# Reshaping an antibody against ribosomal protein uS15

We began with an antibody Fv that had no settled position on its target, the small ribosomal subunit protein uS15 from Roseiflexus castenholzii. Every structure and outcome here was computed rather than measured, with each effect judged from a predicted interface.

The target sequence: MALEKDEKTAIITDYQIHSSDTGSPQVQVALLTERINGLIEHLKVHPHDHHSRRGLLKLVGRRRRLLAYLASKDKDAYRKLIDSLGLRR

The starting design: VH: EVQLVQSGAEVKKPGASVKVSCKASGYTSIYQSIHWVRQAPGQGLEWIGYIIPYYGKATYRRKFQGRVTMTADTSTSTVYMELSSLRSEDTAVYYCARSWAGSLGGGFAYWGQGTLVTVSS VL: DVQVTQSPSSLSASVGDRVTITCRSSQSYKNILGKDTLSWYLHKPGKAPQLLIYEASTRASGVPDRFSGSGSGTDFTLTISSLQPEDFATYYCQQDYGNPWTFGQGTKVEIK

Modelled complex:
């Protein structure tokens, strides 16, 4: 579930809104999306790993809330982030 | 914007091998599986297999095991599918495809433009 | 392996017609959220397939509301409520969970 250092750095660089940004909704959503992808692929091989399943659902909920926040604050930023990450809706 | 861009058309002789590339741009998760699907002339879509780039792990449809190899180069966000011992029935358009990022469900939302592989004597 | 069968294999229709295509999967699959993992695609020669419906009944972003999916378990239906000129294409259903990711054989919708 944890990202490797190089993965995290690459995501922060790609989605930061300025060079020191490590905590914006855009960065957080991007990092959560990568972790969610990893858990989804893990669960395809280990469908009965209920601990990872619960963790996945928590991350999905957290990302949803951040996306809702971003959409309410800045709809253009929300749309750009969704398109950039390839998120549905 | 997520895009999948494939290498160009190939003409091969029976018995040869072909290696098709698929380069992702936009958000590219090294955990996101990349699938390969083909369509022979007059035929339907046929799933070949997928690779998870981070693990370098591929899963192939049984029909293709022994003839297909999928690899990934995470530094260039590129995956490859190599099909060996080509036959005329391998003539097809080959697609790479993937789902939405972090999707719990959903089919293949993103497709490459397709690569025509022609196997002829 | 899961088998996925579409019906009909082809049909002829006019603009404005209601079109129904059925899909049967030999096994029932659901994702982690309990949704059926059946997808529908539109495919035209020279173009990549386009995802229309996922999770049996959810329209993909940007897909017109004349496309609807229904069904559950092993039996699924794609309905086009009023066929448009751009809808003449081949349609595929797909079981998109587990291994293999199986496509139906396709349904070609032709202009009458």
């Amino acid at each position: 579930m944890a990202l490797e250092k190089d993965e995290k750095t690459a995501i922060i660089t790609d989605y930061q809104i300025h060079s020191s940004d490590t905590g914006s909704p855009q960065v957080q959503v991007a990092l959560l999306t990568e972790r969610i992808n990893g858990l989804i692929e893990h669960l395809k091989v280990h469908p009965h790993d209920h601990h990872s399943r619960r963790g996945l659902l928590k991350l999905v909920g957290r990302r949803r809330r951040l996306l809702a926040y971003l959409a309410s604050k800045d709809k253009d930023a929300y749309r750009k982030l969704i398109d950039s990450l390839g998120l549905r809706r | 914007e997520v895009q999948l861009v494939q290498s160009g058309a190939e003409v091969k002789k029976p018995g040869a091998s072909v290696k098709v590339s698929c380069k992702a741009s936009g958000y590219t998760s090294i955990y996101q599986s990349i699938h390969w699907v083909r369509q022979a002339p007059g035929q339907g879509l046929e799933w070949i297999g997928y690779i998870i780039p981070y693990y370098g792990k591929a899963t192939y449809r049984r029909k293709f095991q022994g003839r297909v190899t999928m690899t990934a180069d995470t530094s260039t966000s590129t995956v490859y599918m190599e099909l060996s011992s080509l036959r005329s029935e391998d003539t097809a358009v080959y697609y790479c495809a993937r789902s939405w990022a972090g999707s719990l469900g959903g089919g293949f939302a993103y497709w490459g433009q397709g690569t025509l592989v022609t196997v002829s004597s | 392996d899961v088998q996925v069968t579409q019906s009909p294999s082809s049909l002829s229709a006019s603009v404005g017609d209601r079109v129904t295509i059925t899909c049967r999967s030999s096994q029932s699959y659901k994702n982690i959220l309990g949704k059926d993992t059946l997808s529908w695609y539109l495919h035209k020669p020279g173009k990549a397939p386009q995802l229309l419906i996922y999770e049996a009944s959810t329209r993909a972003s940007g897909v017109p509301d004349r496309f609807s999916g229904s069904g559950s378990g092993t039996d699924f239906t794609l309905t086009i409520s009023s066929l448009q000129p751009e809808d003449f294409a081949t349609y595929y259903c797909q079981q998109d969970y587990g291994n293999p990711w199986t496509f139906g054989q396709g349904t070609k919708v032709e202009i009458k």

Residues were numbered sequentially along each chain, not by an antibody convention. Each design made one change to the best design so far, which we called the incumbent, and was compared with it.

## 1. VH Ser33→Glu

VH Ser33→Glu gave a poorer predicted binder than the start. A small hydroxyl side chain in CDR-H1 became a longer, negatively charged one. Neither version could be placed reliably on the target, so we had no contacts to explain the loss.

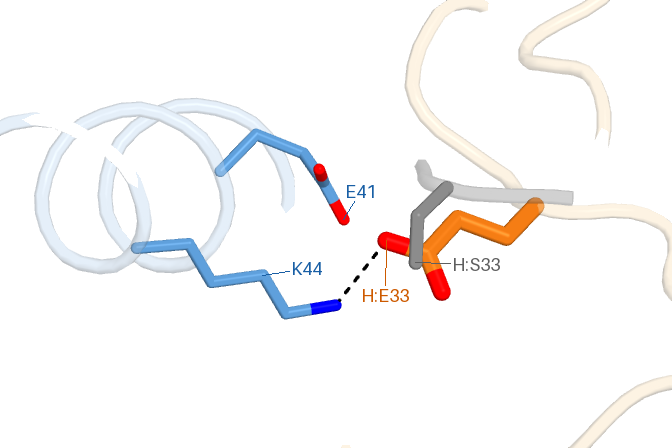
VH Ser33→Glu, with the old side chain in gray, the new one in orange, and target Glu41 and Lys44 in blue. Each close-up shows one of several predicted models, with close polar atoms joined by dashes; the text counts only contacts that most of the models share.

## 2. VL Leu33→Tyr

With VL Leu33→Tyr, the antibody was a poorer predicted binder. This put an aromatic ring with a polar tip in place of an aliphatic side chain in CDR-L1. The pose remained uncertain, as did the cause, and the start stayed the incumbent.

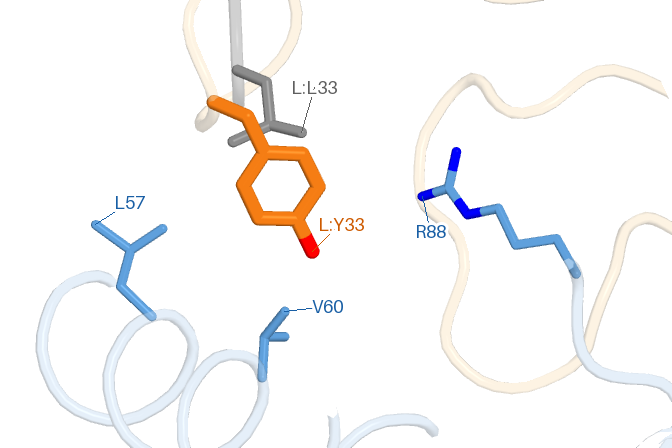
VL Leu33→Tyr, shown with target Leu57, Val60 and Arg88.

## 3. VH Ile30→His

The design carrying VH Ile30→His was a slightly poorer predicted binder and was set aside. Histidine made this CDR-H1 position more polar, but with no dependable pose on either side, the small difference went unexplained.

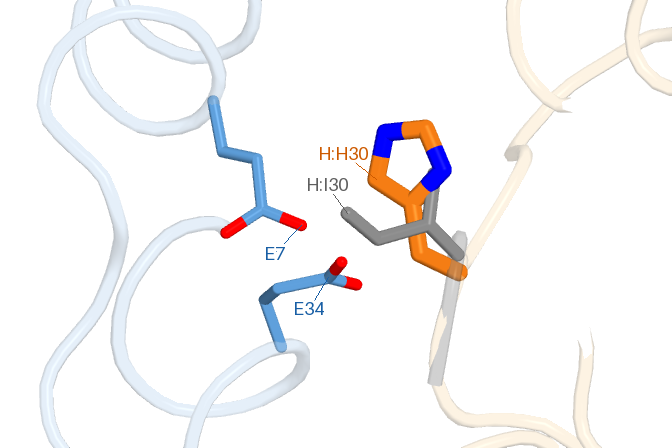
VH Ile30→His, with target Glu7 and Glu34.

## 4. VH Gly102→Leu

VH Gly102→Leu produced a poorer predicted binder, leaving the start in place. Replacing glycine adds bulk and restricts the backbone, and either might have hindered CDR-H3. That was only an inference, since the antibody still had no settled position.

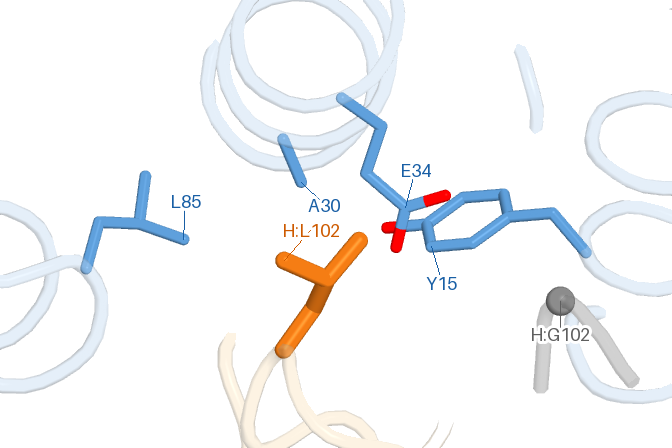
VH Gly102→Leu, with the old binder laid onto the new pose and target Tyr15, Ala30, Glu34 and Leu85 drawn.

## 5. VH Leu104→Gln

VH Leu104→Gln made a slightly better predicted binder, which became the incumbent. With leucine there had been no reliable pose; now we could see this CDR-H3 residue resting against target Ile40. Glutamine's methylene groups can lie against a nonpolar surface, but that did not explain why it edged out leucine, the more hydrophobic of the two.

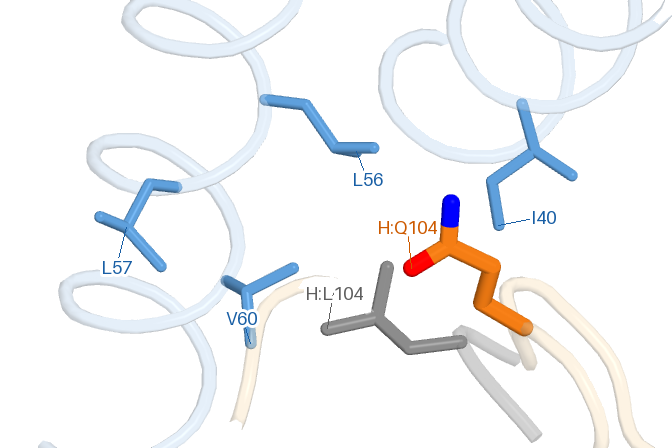
VH Leu104→Gln, with target Ile40, Leu56, Leu57 and Val60.

## 6. VH Trp100→Glu

After VH Trp100→Glu we had a poorer predicted binder, so tryptophan stayed. In the incumbent, this CDR-H3 residue lay against target Leu87 and Arg88, near the C terminus. With glutamate, the whole pose became uncertain again. An acid might seem a natural partner for arginine, but the broad indole ring probably supplied packing that a carboxylate could not replace.

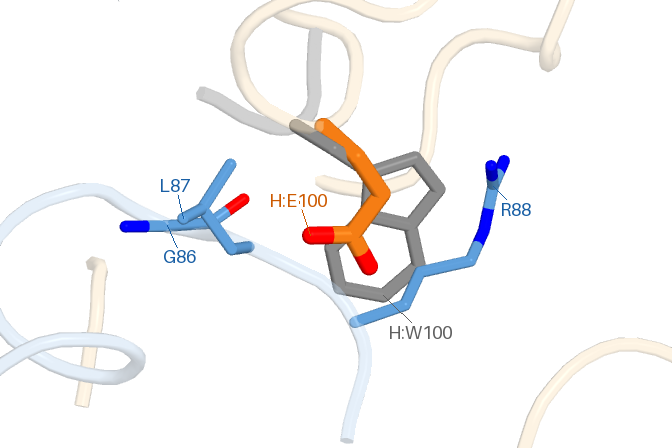
VH Trp100→Glu, with target Gly86, Leu87 and Arg88.

## 7. VH Tyr31→Arg

VH Tyr31→Arg yielded a better predicted binder and was carried forward. The CDR-H1 tyrosine had leaned on target Glu34, Asn37 and Gly38, along one helix. Arginine kept the contacts with Asn37 and Gly38 and formed a salt bridge to target Glu7. Its long stem apparently preserved much of the packing while delivering a positive charge to an acidic patch.

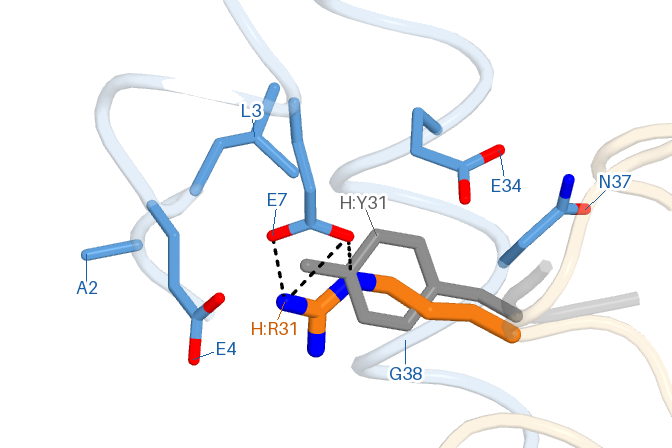
VH Tyr31→Arg, with target residues including Glu7, Glu34, Asn37 and Gly38.

## 8. VH Gln104→Ile

With VH Gln104→Ile, the design was a far better predicted binder and took over as the incumbent. Glutamine had touched target Ile40; isoleucine reached both Ile40 and Leu56. A nonpolar side chain suited those partners, but remember that leucine had fared slightly worse than glutamine, before VH Arg31 arrived. Shape, with isoleucine branching close to the backbone, or the altered background may therefore have mattered too.

The effects spread to CDR-H1. VH Tyr27 gained packing against target Glu34 and a hydrogen bond to its backbone, and VH Ile30 met target Glu7. Meanwhile, VL Ile32 left target Leu57, and VL Glu55 lost its salt bridge to target Arg88.

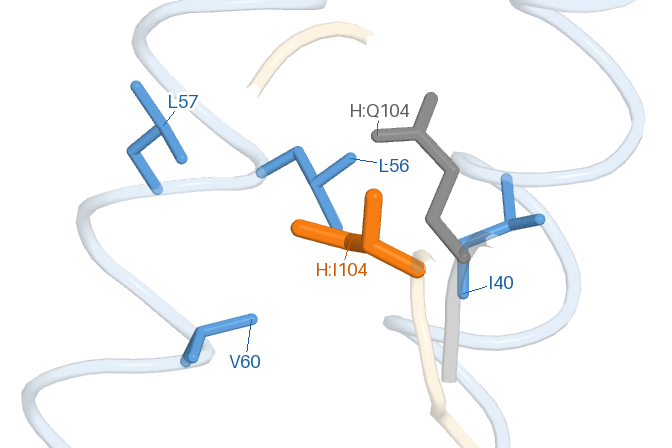
VH Gln104→Ile, with target Ile40, Leu56, Leu57 and Val60.

## 9. VH Ser103→Tyr

VH Ser103→Tyr resulted in a poorer predicted binder and was dropped. The CDR-H3 serine had hydrogen-bonded to target Arg88, whereas tyrosine merely lay against it. New contacts appeared, including a salt bridge from VH Arg31 to target Glu34, but VH Tyr27 lost contacts with that glutamate and VH Arg31 left target Leu3. The ring seemed to cost a useful bond and shift the wider fit.

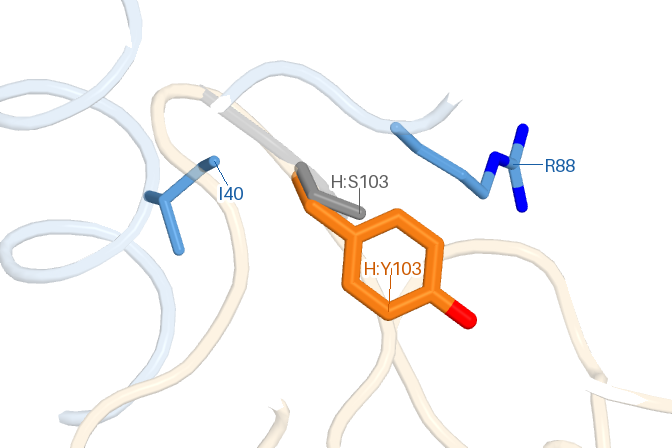
VH Ser103→Tyr, with target Ile40 and Arg88.

## 10. VL Pro100→Ser

The change VL Pro100→Ser left us with a poorer predicted binder, and the incumbent stood. Neither residue made lasting contact with the target. Elsewhere, VH Trp100 gained contact with target Gly86, but VH Tyr27 stopped packing against target Glu34, and the VH Gly105 backbone lost its hydrogen bond to target Arg88. Proline's rigidity may have helped CDR-L3 support the neighbouring loops.

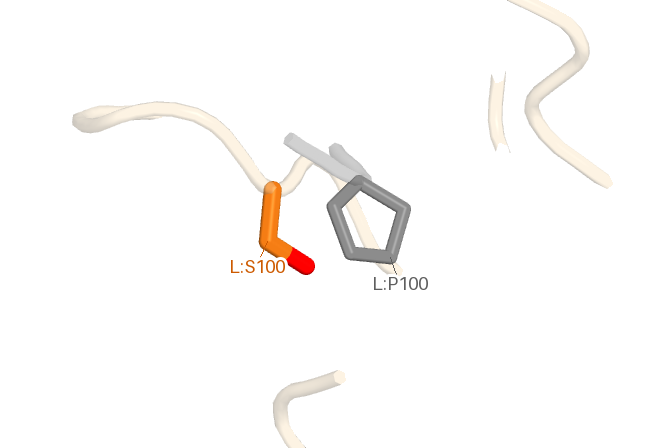
VL Pro100→Ser, with no target residue near enough to draw.

## 11. VH His35→Phe

VH His35→Phe was a poorer predicted binder than the incumbent and was not kept. Histidine had no consistent target partner, and phenylalanine only grazed target Lys44. Although VH Arg31 gained a salt bridge to target Glu34, VH Tyr27 lost contacts there and VH Ile30 parted from target Glu7. The larger, nonpolar ring perhaps disturbed the seating of CDR-H1.

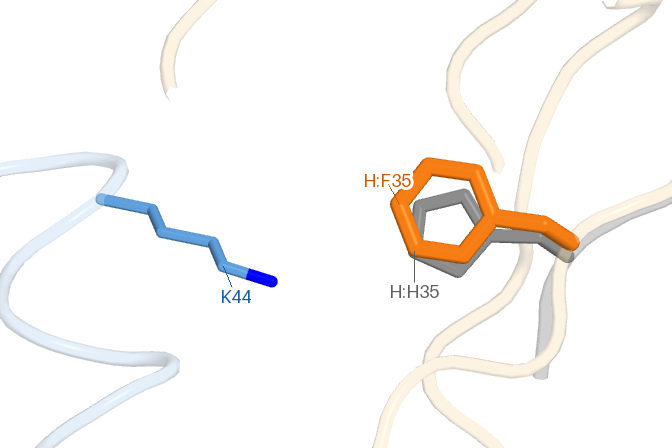
VH His35→Phe, with target Lys44.

## 12. VH Tyr54→Lys

VH Tyr54→Lys gave a comparable predicted binder, so the incumbent remained. The CDR-H2 tyrosine had rested on target Glu4 and Glu7 and hydrogen-bonded to Glu4. Lysine formed salt bridges with both. Among other shifts, VH Glu1 made a backbone hydrogen bond with target Asp83 but brought like charges together, and the VH Ile30 backbone lost its bond to target Glu34. Gains and losses apparently cancelled; exposed salt bridges often add little, because water already satisfies the charges.

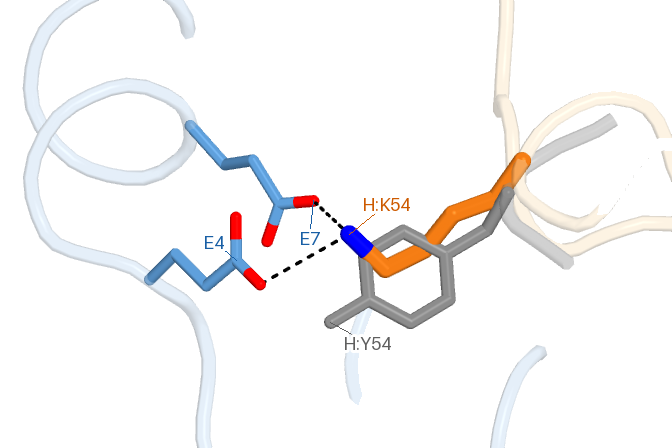
VH Tyr54→Lys, with target Glu4 and Glu7.

## 13. VL Ile32→Tyr

VL Ile32→Tyr made the antibody a far poorer predicted binder and was discarded. Isoleucine in CDR-L1 had sat against target Arg53 and Leu56. Tyrosine kept Arg53, exchanged Leu56 for target Leu43, and added hydrogen bonds to both partners. VL Glu55 also regained its salt bridge to target Arg88.

However, VH Tyr54 lost its packing against target Glu4, and VH Gly105 its backbone bond to target Arg88. The ring may have nudged the antibody out of its fit, though the contacts did not account for so large a drop.

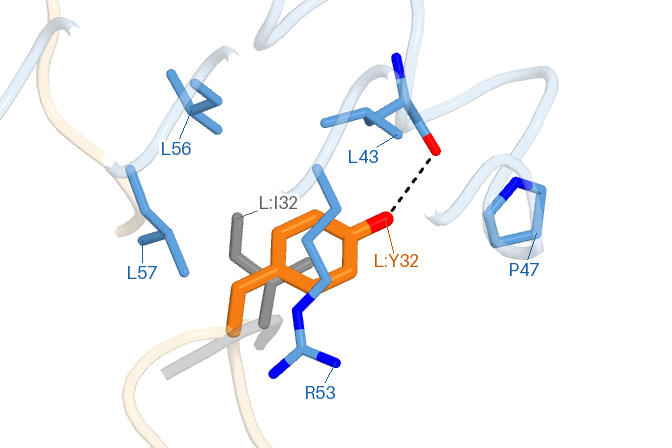
VL Ile32→Tyr, with target Leu43, Pro47, Arg53, Leu56 and Leu57.

## 14. VH Arg31→Tyr

The reversal VH Arg31→Tyr gave a far poorer predicted binder, so arginine stayed. In the incumbent, it touched target Leu3, Glu34 and Gly38, bonded to Glu34 through its own backbone, and paired with Glu7. Tyrosine touched target Met1, Glu34, Asn37 and Gly38, but offered Glu7 only a hydrogen bond. Neighbouring VH Ile30 lost its hold as well. Together with design 7, this suggested that the positive charge helped anchor the loop.

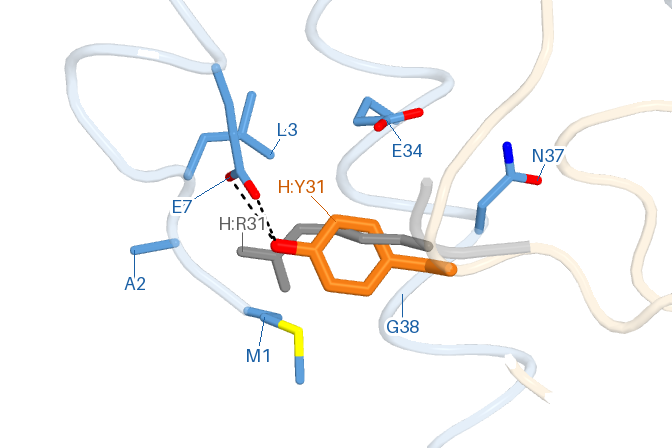
VH Arg31→Tyr, with target residues including Met1, Leu3, Glu7, Glu34, Asn37 and Gly38.

## 15. VH Ile104→Val

With VH Ile104→Val we obtained a slightly poorer predicted binder, and isoleucine was retained. Valine still met target Ile40 but no longer reached Leu56, while VH Val2 gained contact with target Gly86. Valine shares isoleucine's branching and is one carbon smaller, so the modest loss was consistent with a suitable shape falling a little short.

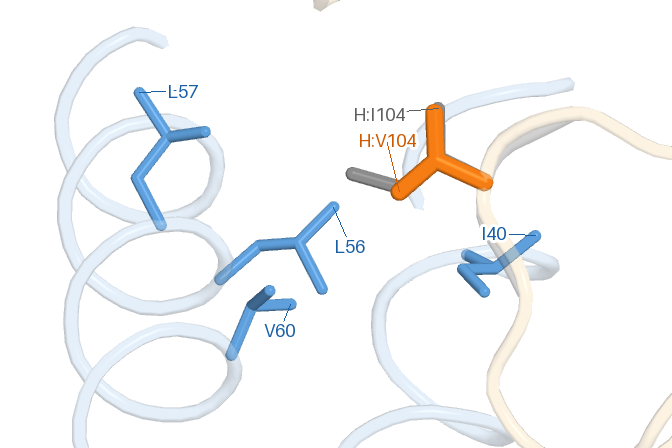
VH Ile104→Val, with target Ile40, Leu56, Leu57 and Val60.

## The final design and what the target favored

The best overall was design 8, carrying VH Tyr31→Arg + VH Leu104→Ile. It was a far better predicted binder than the start, with a well-defined modelled interface.

Its sequence: VH: EVQLVQSGAEVKKPGASVKVSCKASGYTSIRQSIHWVRQAPGQGLEWIGYIIPYYGKATYRRKFQGRVTMTADTSTSTVYMELSSLRSEDTAVYYCARSWAGSIGGGFAYWGQGTLVTVSS VL: DVQVTQSPSSLSASVGDRVTITCRSSQSYKNILGKDTLSWYLHKPGKAPQLLIYEASTRASGVPDRFSGSGSGTDFTLTISSLQPEDFATYYCQQDYGNPWTFGQGTKVEIK

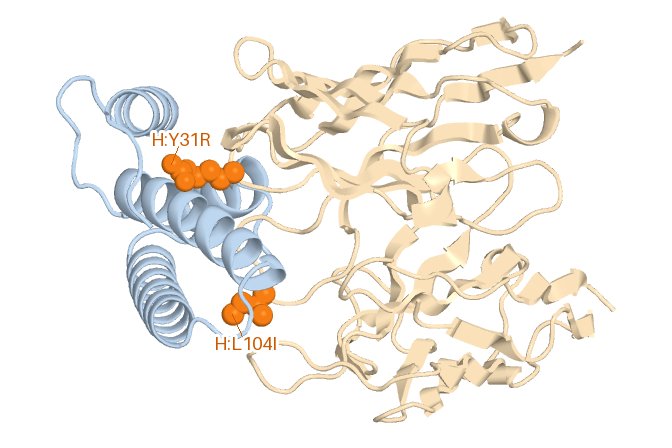
The whole final complex, with the target in pale blue, the binder in pale orange, and the changed side chains VH Arg31 and VH Ile104 as orange spheres.

So what did uS15 want from a binder? The predictions favored a long, positive side chain at VH 31, facing target Glu7, and a nonpolar, beta-branched one at VH 104, long enough to span target Ile40 and Leu56.

Around these, VH Tyr27, Ser29 and Ser33 supplied hydrogen bonds along the target helix bearing Glu34, Asn37 and Glu41. At the target's C terminus, the predictions preferred aromatic VH Trp100 against Leu87 and Arg88, with small, polar VH Ser103 bonding to that arginine. Aliphatic VL Ile32 covered target Arg53 and Leu56, while VH 54 accepted either tyrosine or lysine beside target Glu4 and Glu7.

The predictions argued against acids at VH 33 and 100, and against bulky rings at VH 35, VH 103 and VL 32. They also favored keeping VL Pro100 and VH Gly102, the latter bonding through its backbone to target Asn37 and Arg63 in the final model. New local contacts were seldom worth loosening the hold of CDR-H1 and CDR-H3.